Substitutions in a nanobody designed against an Aeromonas caviae phage tail protein

The surface covered by the starting binder was a largely helical patch of a phage tail protein from Aeromonas caviae, where acidic side chains lay among aromatic and aliphatic ones. The binder was a 114-residue nanobody. All structures and binding effects described here were computed, and none was measured.

Target sequence: MNTLALYFSATTGGFYDHRIHQTIPDDAKLLSDDEYHKKLSELSIGSMNNAYTGEIEYLLINAIAEADHQIFIIKPAVDGGYAKPDHIKMLADWQRYRYELVLMQESPGWPESPQWPQQPEAII

Starting nanobody sequence: QVQLQESGGGLVQAGGSLRLSCAASGSISSRNVMGWYRQAPGKQREFVAISGTVPVYYAGSVKGRFTISRDNAKNTVYLQMNSLEPEDTAVYYCNVRQGTTQYWGQGTQVTVSA

A model of the two together, with the target as the first chain:
């Protein structure tokens, strides 16, 4: 069973999850785990030429990728009902952290004085 | 605590090459972001190259000439510097990031003569 249900839209350049996003673009396609990691790598390469406008944007994209990595590890156990109780909280913390990171470009001080959210404890 | 040790600096003629190394020890993860910065005389420290869990990124002035690489088994980051120019003359610093904390090496001097 695929527990990572992420969609990608070429039109918006974004990743979507039905459990988080109420509306997903019509062109979005469901990705396997391998396709997700491949697409993330391809976008980072393209982003290096177009979306990394500097060191700060690199740090943001890297932090989001780390959050995705932690969620990818933890979420299947939570969804499957066999996660340790503290890992349920850990998943929620990483999901909130990721959400805060996505909003950072609209936050006060961006990009000259970014106010980084506190990174949660990593499972590994 | 993280300790960083740079090596590989020196004097080289314009057009030449050098390879810098930075070995990290202490409480460090292969997933930590590591990078290279440099400071020329009378100037502020500037970003050169950075490596983490996403594809690497370079300052525009070094793109195509410098290559950052990483040996995660040794927690060592490298900077291959080709086609060196006199304006590359600087002290080069290694950096590791853990959350909001940054650790810096002591620096290694690179001098490029005309």
């Amino acid at each position: 069973m695929n527990t990572l249900a992420l969609y990608f839209s070429a039109t918006t350049g974004g990743f979507y999850d039905h459990r988080i996003h109420q509306t997903i673009p019509d062109d979005a396609k469901l990705l396997s785990d391998d396709e997700y990691h491949k697409k993330l790598s391809e976008l980072s390469i393209g982003s290096m030429n177009n979306a990394y406008t500097g060191e700060i944007e690199y740090l943001l994209i890297n932090a989001i990728a780390e959050a995705d990595h932690q969620i990818f590890i933890i979420k299947p156990a939570v969804d499957g009902g066999y996660a340790k109780p503290d890992h349920i909280k850990m998943l929620a913390d990483w999901q909130r952290y990721r959400y805060e990171l996505v909003l950072m470009q609209e936050s006060p001080g961006w990009p000259e004085s970014p106010q980084w959210p506190q990174q949660p404890e990593a499972i590994i | 605590q993280v300790q960083l040790q740079e090596s590989g600096g020196g004097l080289v003629q314009a057009g030449g090459s050098l390879r810098l190394s930075c070995a990290a020890s202490g409480s460090i993860s292969s997933r930590n972001v590591m990078g290279w910065y440099r400071q020329a005389p009378g100037k502020q420290r500037e970003f050169v190259a950075i490596s983490g869990t996403v594809p690497v990124y370079y300052a525009g002035s070094v793109k195509g000439r410098f290559t950052i690489s990483r040996d995660n088994a040794k927690n060592t980051v490298y900077l291959q510097m080709n086609s060196l120019e006199p304006e590359d003359t600087a002290v080069y610093y290694c950096n590791v990031r853990q959350g909001t904390t940054q650790y810096w090496g002591q620096g290694t001097q690179v001098t490029v003569s005309a």

Numbering ran sequentially along each chain, not by an antibody scheme. Initially, the nanobody's CDR2 loop lay against target Y58, L59 and N62, and R31 in CDR1 paired with target E66. Framework residues Y37 and F47 joined R97 of CDR3 around target E55.

In trial 1, V33→L in CDR1 underperformed the starting design in silico. Leucine kept valine's contact with target N62 and also reached Y58, but binder V54 lost its backbone hydrogen bond to N62. The extra bulk may have disturbed the neighboring CDR2.

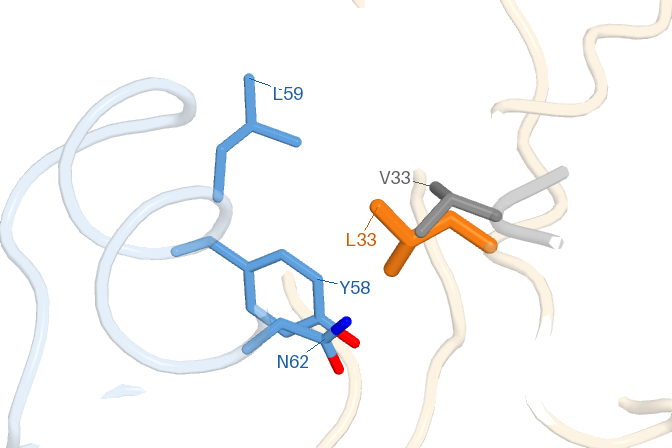
V33→L beside target Y58, L59 and N62, with the old side chain gray, the new one orange and target residues blue. The close-ups each come from a single predicted structure, whose polar contacts are dashed; the text counts only contacts that most of the models share.

Trial 2, R97→N in CDR3, was predicted to diminish binding sharply. Arginine had formed a salt bridge with target E55 and rested against L59. The variant could not be placed reliably, but a short, neutral asparagine would presumably supply neither the charge nor the reach.

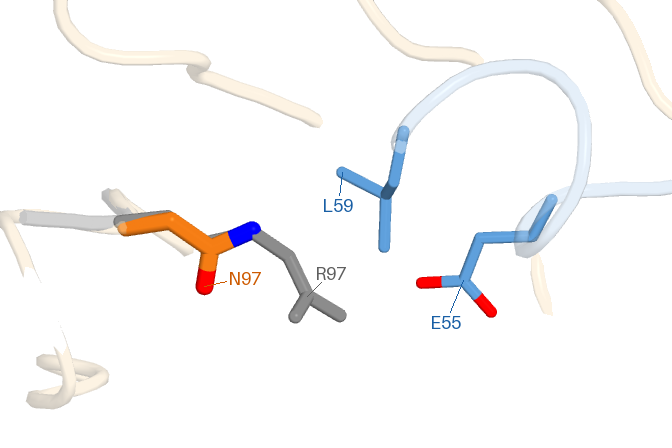
R97→N, laid onto the earlier pose, with target E55 and L59.

In trial 3, P55→R/V56→P in CDR2 outperformed the starting design in silico and became the running best. Proline 55 had touched target S44. In a shifted pose, R55 made a backbone-to-backbone hydrogen bond with target L4, bonded to the backbones of target L31 and S32, and engaged Y36. Position 56 stayed marginal, while binder Y57 gained target H37 and L40, and binder T53 switched its hydrogen bond from N62 to E66. The wider footprint probably helped, although neither substitution was tested alone.

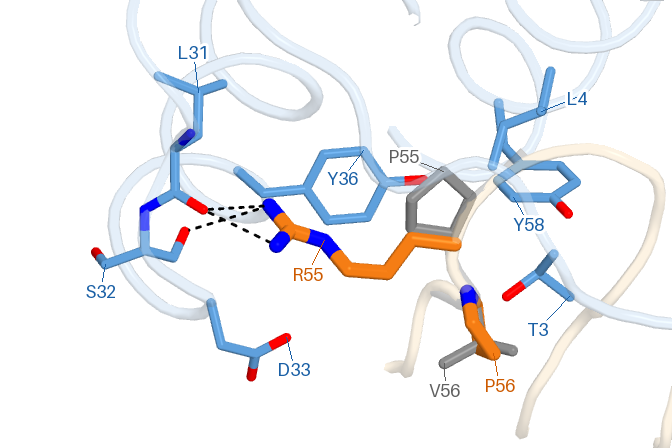
P55→R/V56→P with target L4, L31, S32 and Y36, the old binder laid onto the new pose.

Trial 4, I50→W in CDR2, was computed to be strongly unfavorable. Isoleucine had sat against target Y58 and L59, and no dependable pose emerged with tryptophan. Although also hydrophobic, the indole ring was probably too large for that space.

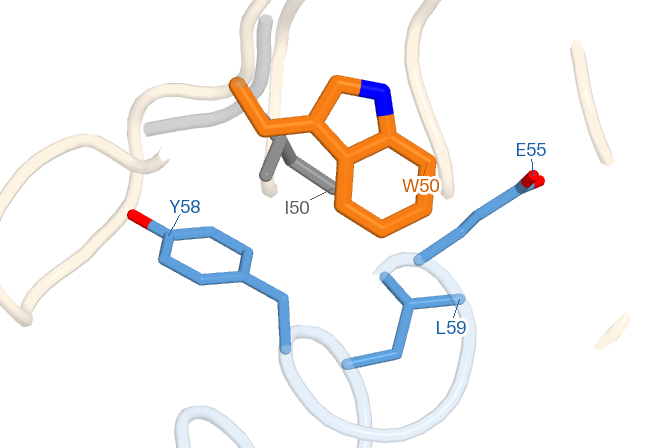
I50→W beside target E55, Y58 and L59.

In trial 5, V54→T/Y58→Q in CDR2 greatly underperformed the running best in silico. Valine had nestled among target L6, Y58, I61 and N62, whereas threonine, similar in size but polar, hydrogen-bonded to target Y52 and Y58 in an altered pose. Binder Y58 had held target H37, but glutamine found no lasting partner. Either change could have caused the decline.

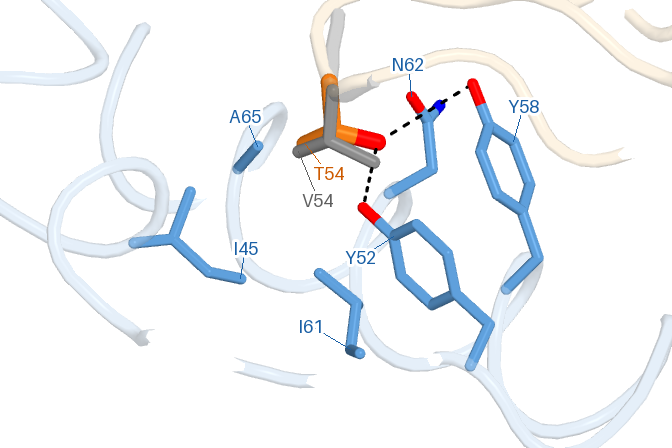
V54→T with target Y52, Y58, I61 and N62, the old binder laid onto the new pose.

For trial 6, I50→T/R55→N was predicted to diminish binding severely. Both side chains became shorter, which plausibly cost the hydrophobic contact with target Y58 and L59 and the reach to the backbones of target L31 and S32. The modelled complex was too uncertain to confirm this.

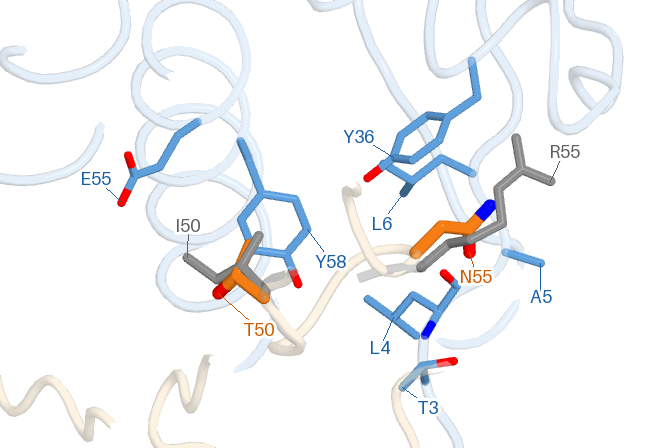
I50→T/R55→N, laid onto the earlier pose, with target L4, Y36, E55 and Y58.

Trial 7, V54→G/P56→S, was computed to be highly unfavorable. Glycine removed the side chain that had lain against target L6, Y58 and I61, while serine replaced a proline that only grazed the target. No reliable pose resulted, perhaps because the loop lost both packing and rigidity.

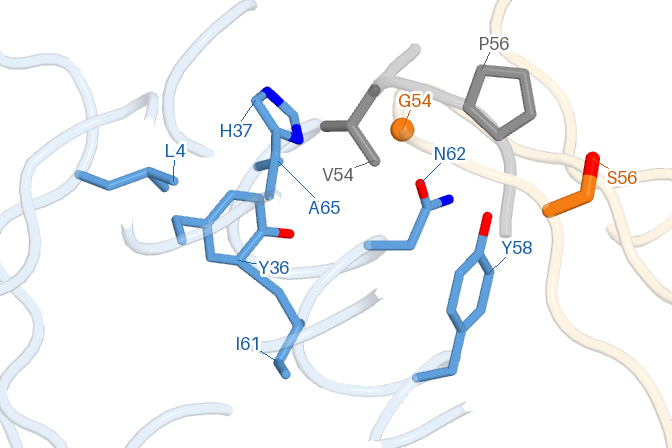
V54→G/P56→S near target Y36, H37, Y58, I61 and N62.

In trial 8, T53→R/V54→N in CDR2 underperformed in silico. Arginine gained a salt bridge to target E66 and a hydrogen bond to H69, but gave up threonine's backbone pairing with target L4. Asparagine retained only target Y58 among valine's partners. The new charge pair apparently did not make up for these losses.

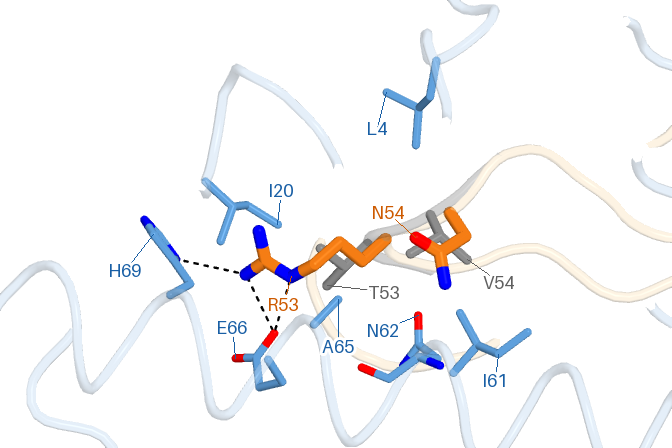
T53→R/V54→N with target L4, N62, E66 and H69.

Trial 9, T100→W in CDR3, was predicted to boost binding and was carried forward. Threonine had made no persistent contact. Tryptophan lay against target L59, A63 and W116 and hydrogen-bonded to target Y97 and the backbone of P117. Its broad ring, which carries a hydrogen-bond donor, seemed well suited to this mostly hydrophobic patch with polar groups nearby.

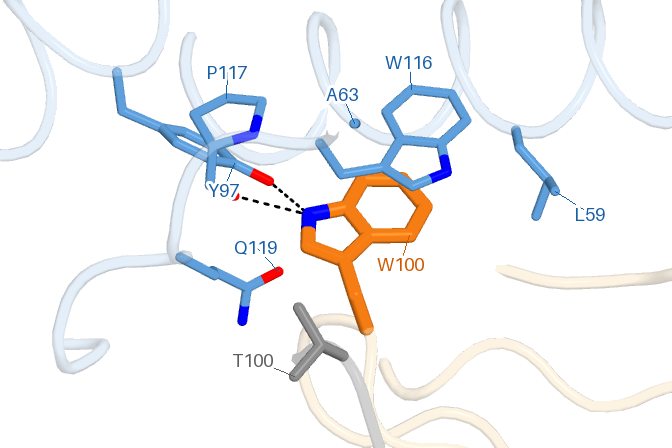
T100→W among target L59, A63, Y97, W116 and P117.

In trial 10, R31→L/T53→I was computed to be favorable, and both substitutions entered the running best. Leucine gave up arginine's salt bridge to target E66 and hydrogen bond to H69, settling against E66, W94, Q119 and A122. Isoleucine kept the backbone bonds to target L4 and N62 and traded a hydrogen bond to E66 for packing against A65 and E66. Binder S30 and Y57 also gained hydrogen bonds to target I124 and S41, respectively. Nonpolar contact around E66 appeared to serve well, though the two contributions could not be separated.

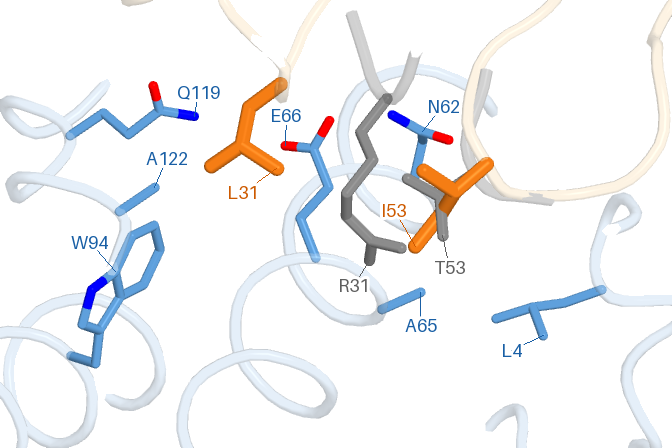
R31→L/T53→I with target L4, A65, E66, W94, Q119 and A122.

Trial 11, N32→F/G52→Y, underperformed by a wide margin in silico. Binder N32 in CDR1 had only brushed target E66, while G52 in CDR2 had bonded through its backbone to target Y58. The variant had no trustworthy pose. An aromatic ring may not have fitted where glycine approached so closely, but the phenylalanine could also have been responsible.

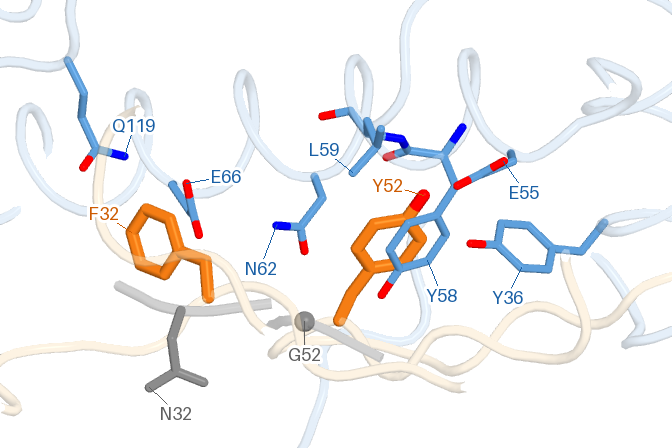
N32→F/G52→Y, laid onto the earlier pose, with target Y58, N62 and E66.

In trial 12, I53→T/Y57→S in CDR2 was predicted to diminish binding. Tyrosine had spanned target H37, L40, G54, E55 and Y58 and bonded to S41, whereas serine touched only Y58. The nanobody moved, and its positions 53 and 55 both lost their pairing with target L4. Since threonine 53 had supported that pairing earlier, loss of the tyrosine was the likelier cause of the movement.

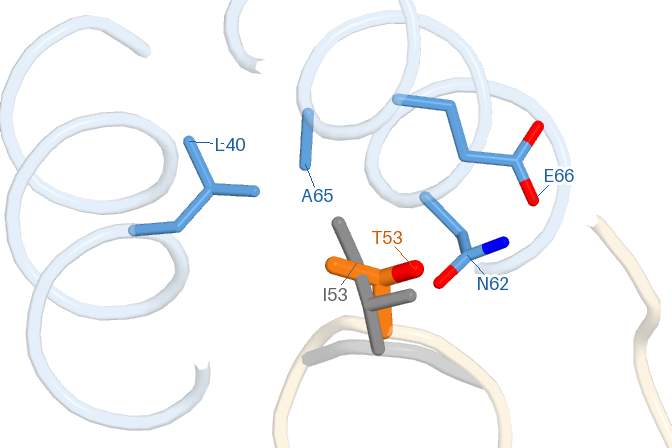
I53→T with target L40, N62, A65 and E66, the old binder laid onto the new pose.

Trial 13, R55→M/Y57→P, was computed to be markedly unfavorable. Arginine's polar network, which by then included a salt bridge to target D33, gave way to methionine resting on target A51. Proline touched target Y52 and Y58 but lacked tyrosine's hold on H37, L40 and S41. The displaced CDR2 also left target L4 and L6, suggesting that one or both original residues had anchored it there.

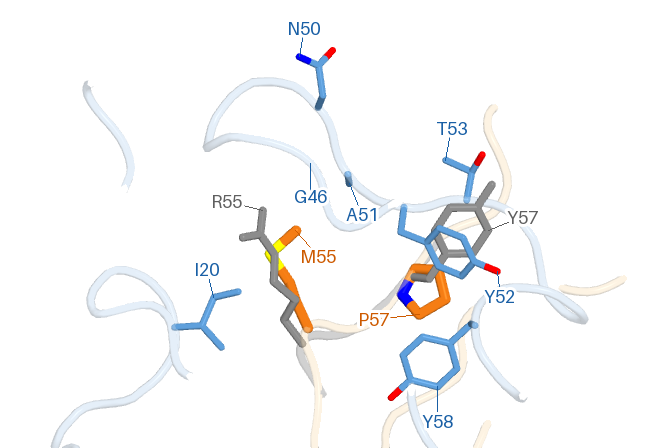
R55→M/Y57→P with target A51, Y52 and Y58, the old binder laid onto the new pose.

In trial 14, L31→R/R55→Q underperformed the running best in silico. The restored arginine at 31 engaged target H69 and I124 instead of leucine's patch around W94. Glutamine made only a backbone hydrogen bond to target Y52, and pairing with target L4 vanished as the pose changed. As with asparagine and methionine, position 55 may have missed arginine's length and charge, though each replacement came with a second substitution.

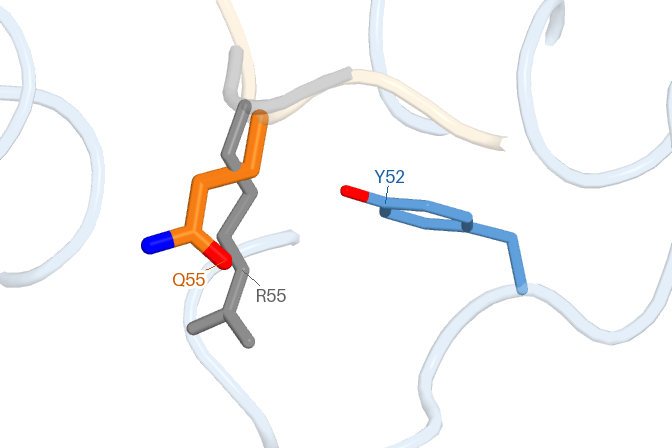
R55→Q beside target Y52, the old binder laid onto the new pose.

Trial 15, V33→A, was predicted to diminish binding. Valine had only skimmed target Y58, L59, N62 and E66, and alanine skimmed N62 alone, so direct contacts explained little. Nearby, binder S30 lost its bond to target I124, and binder L31 moved off target E66 and W94. Given the earlier result with leucine, valine's intermediate size may have helped seat the surrounding loops.

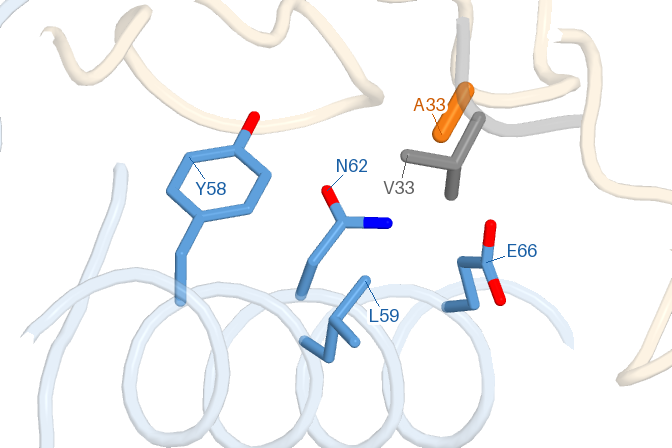
V33→A near target Y58, L59, N62 and E66.

In trial 16, V54→N alone was computed to be unfavorable. Asparagine preserved the backbone bonds to target Y58 and N62 but lost valine's packing against L6 and N62. The pose changed, separating binder I53 and R55 from target L4. Consistent with the threonine and glycine variants, this site appeared to prefer a compact hydrophobic side chain.

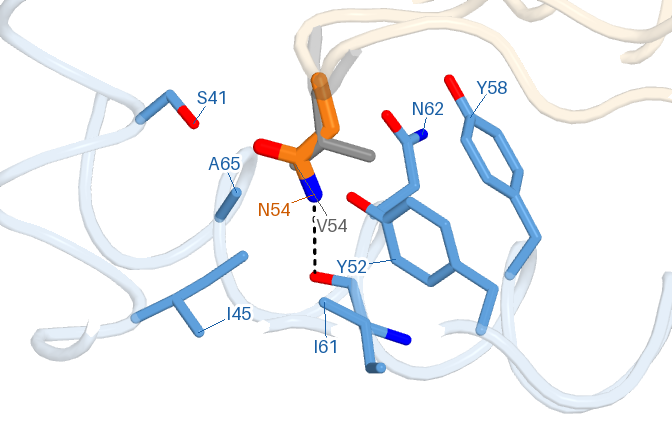
V54→N with target Y58, I61 and N62, the old binder laid onto the new pose.

The best design overall came from trial 10. It carried R31→L/T53→I/P55→R/V56→P/T100→W, far outperformed the starting design in silico, and had a confidently predicted interface.

Final nanobody sequence: QVQLQESGGGLVQAGGSLRLSCAASGSISSLNVMGWYRQAPGKQREFVAISGIVRPYYAGSVKGRFTISRDNAKNTVYLQMNSLEPEDTAVYYCNVRQGWTQYWGQGTQVTVSA

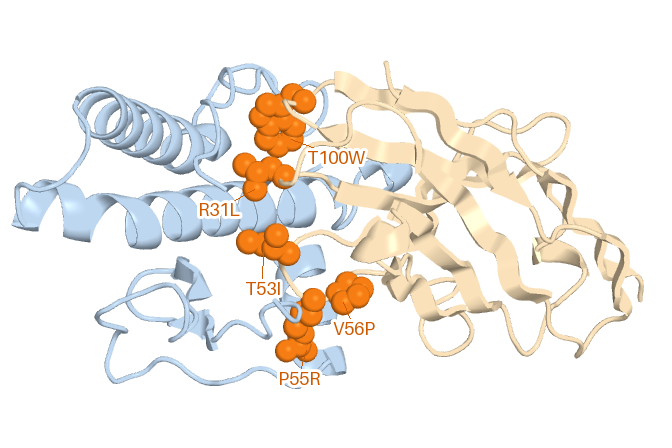
The whole final complex, with the target pale blue, the binder pale orange and side chains that differ from the start as orange spheres.

The predictions favored a binder whose CDR2 backbone hydrogen-bonded to target L4, Y58 and N62. In and around that loop, they favored medium-sized aliphatic residues at 50 and 54, glycine at 52, a long, positive arginine at 55 reaching target residues 31 to 33, and tyrosine at 57 bridging the helices that carried target H37 and Y58. Binder P56 was favored together with R55, and I53 together with L31. In CDR3, the preference was for arginine at 97 opposite target E55, alongside framework Y37 and F47, and for a large aromatic at 100 against target L59 and W116. The predictions disfavored resizing binder V33, placing tryptophan at 50, making 54 polar or shortening 97 to a neutral residue. On the evidence of paired substitutions, they also disfavored adding aromatic rings at 32 and 52 or giving up R55 or Y57.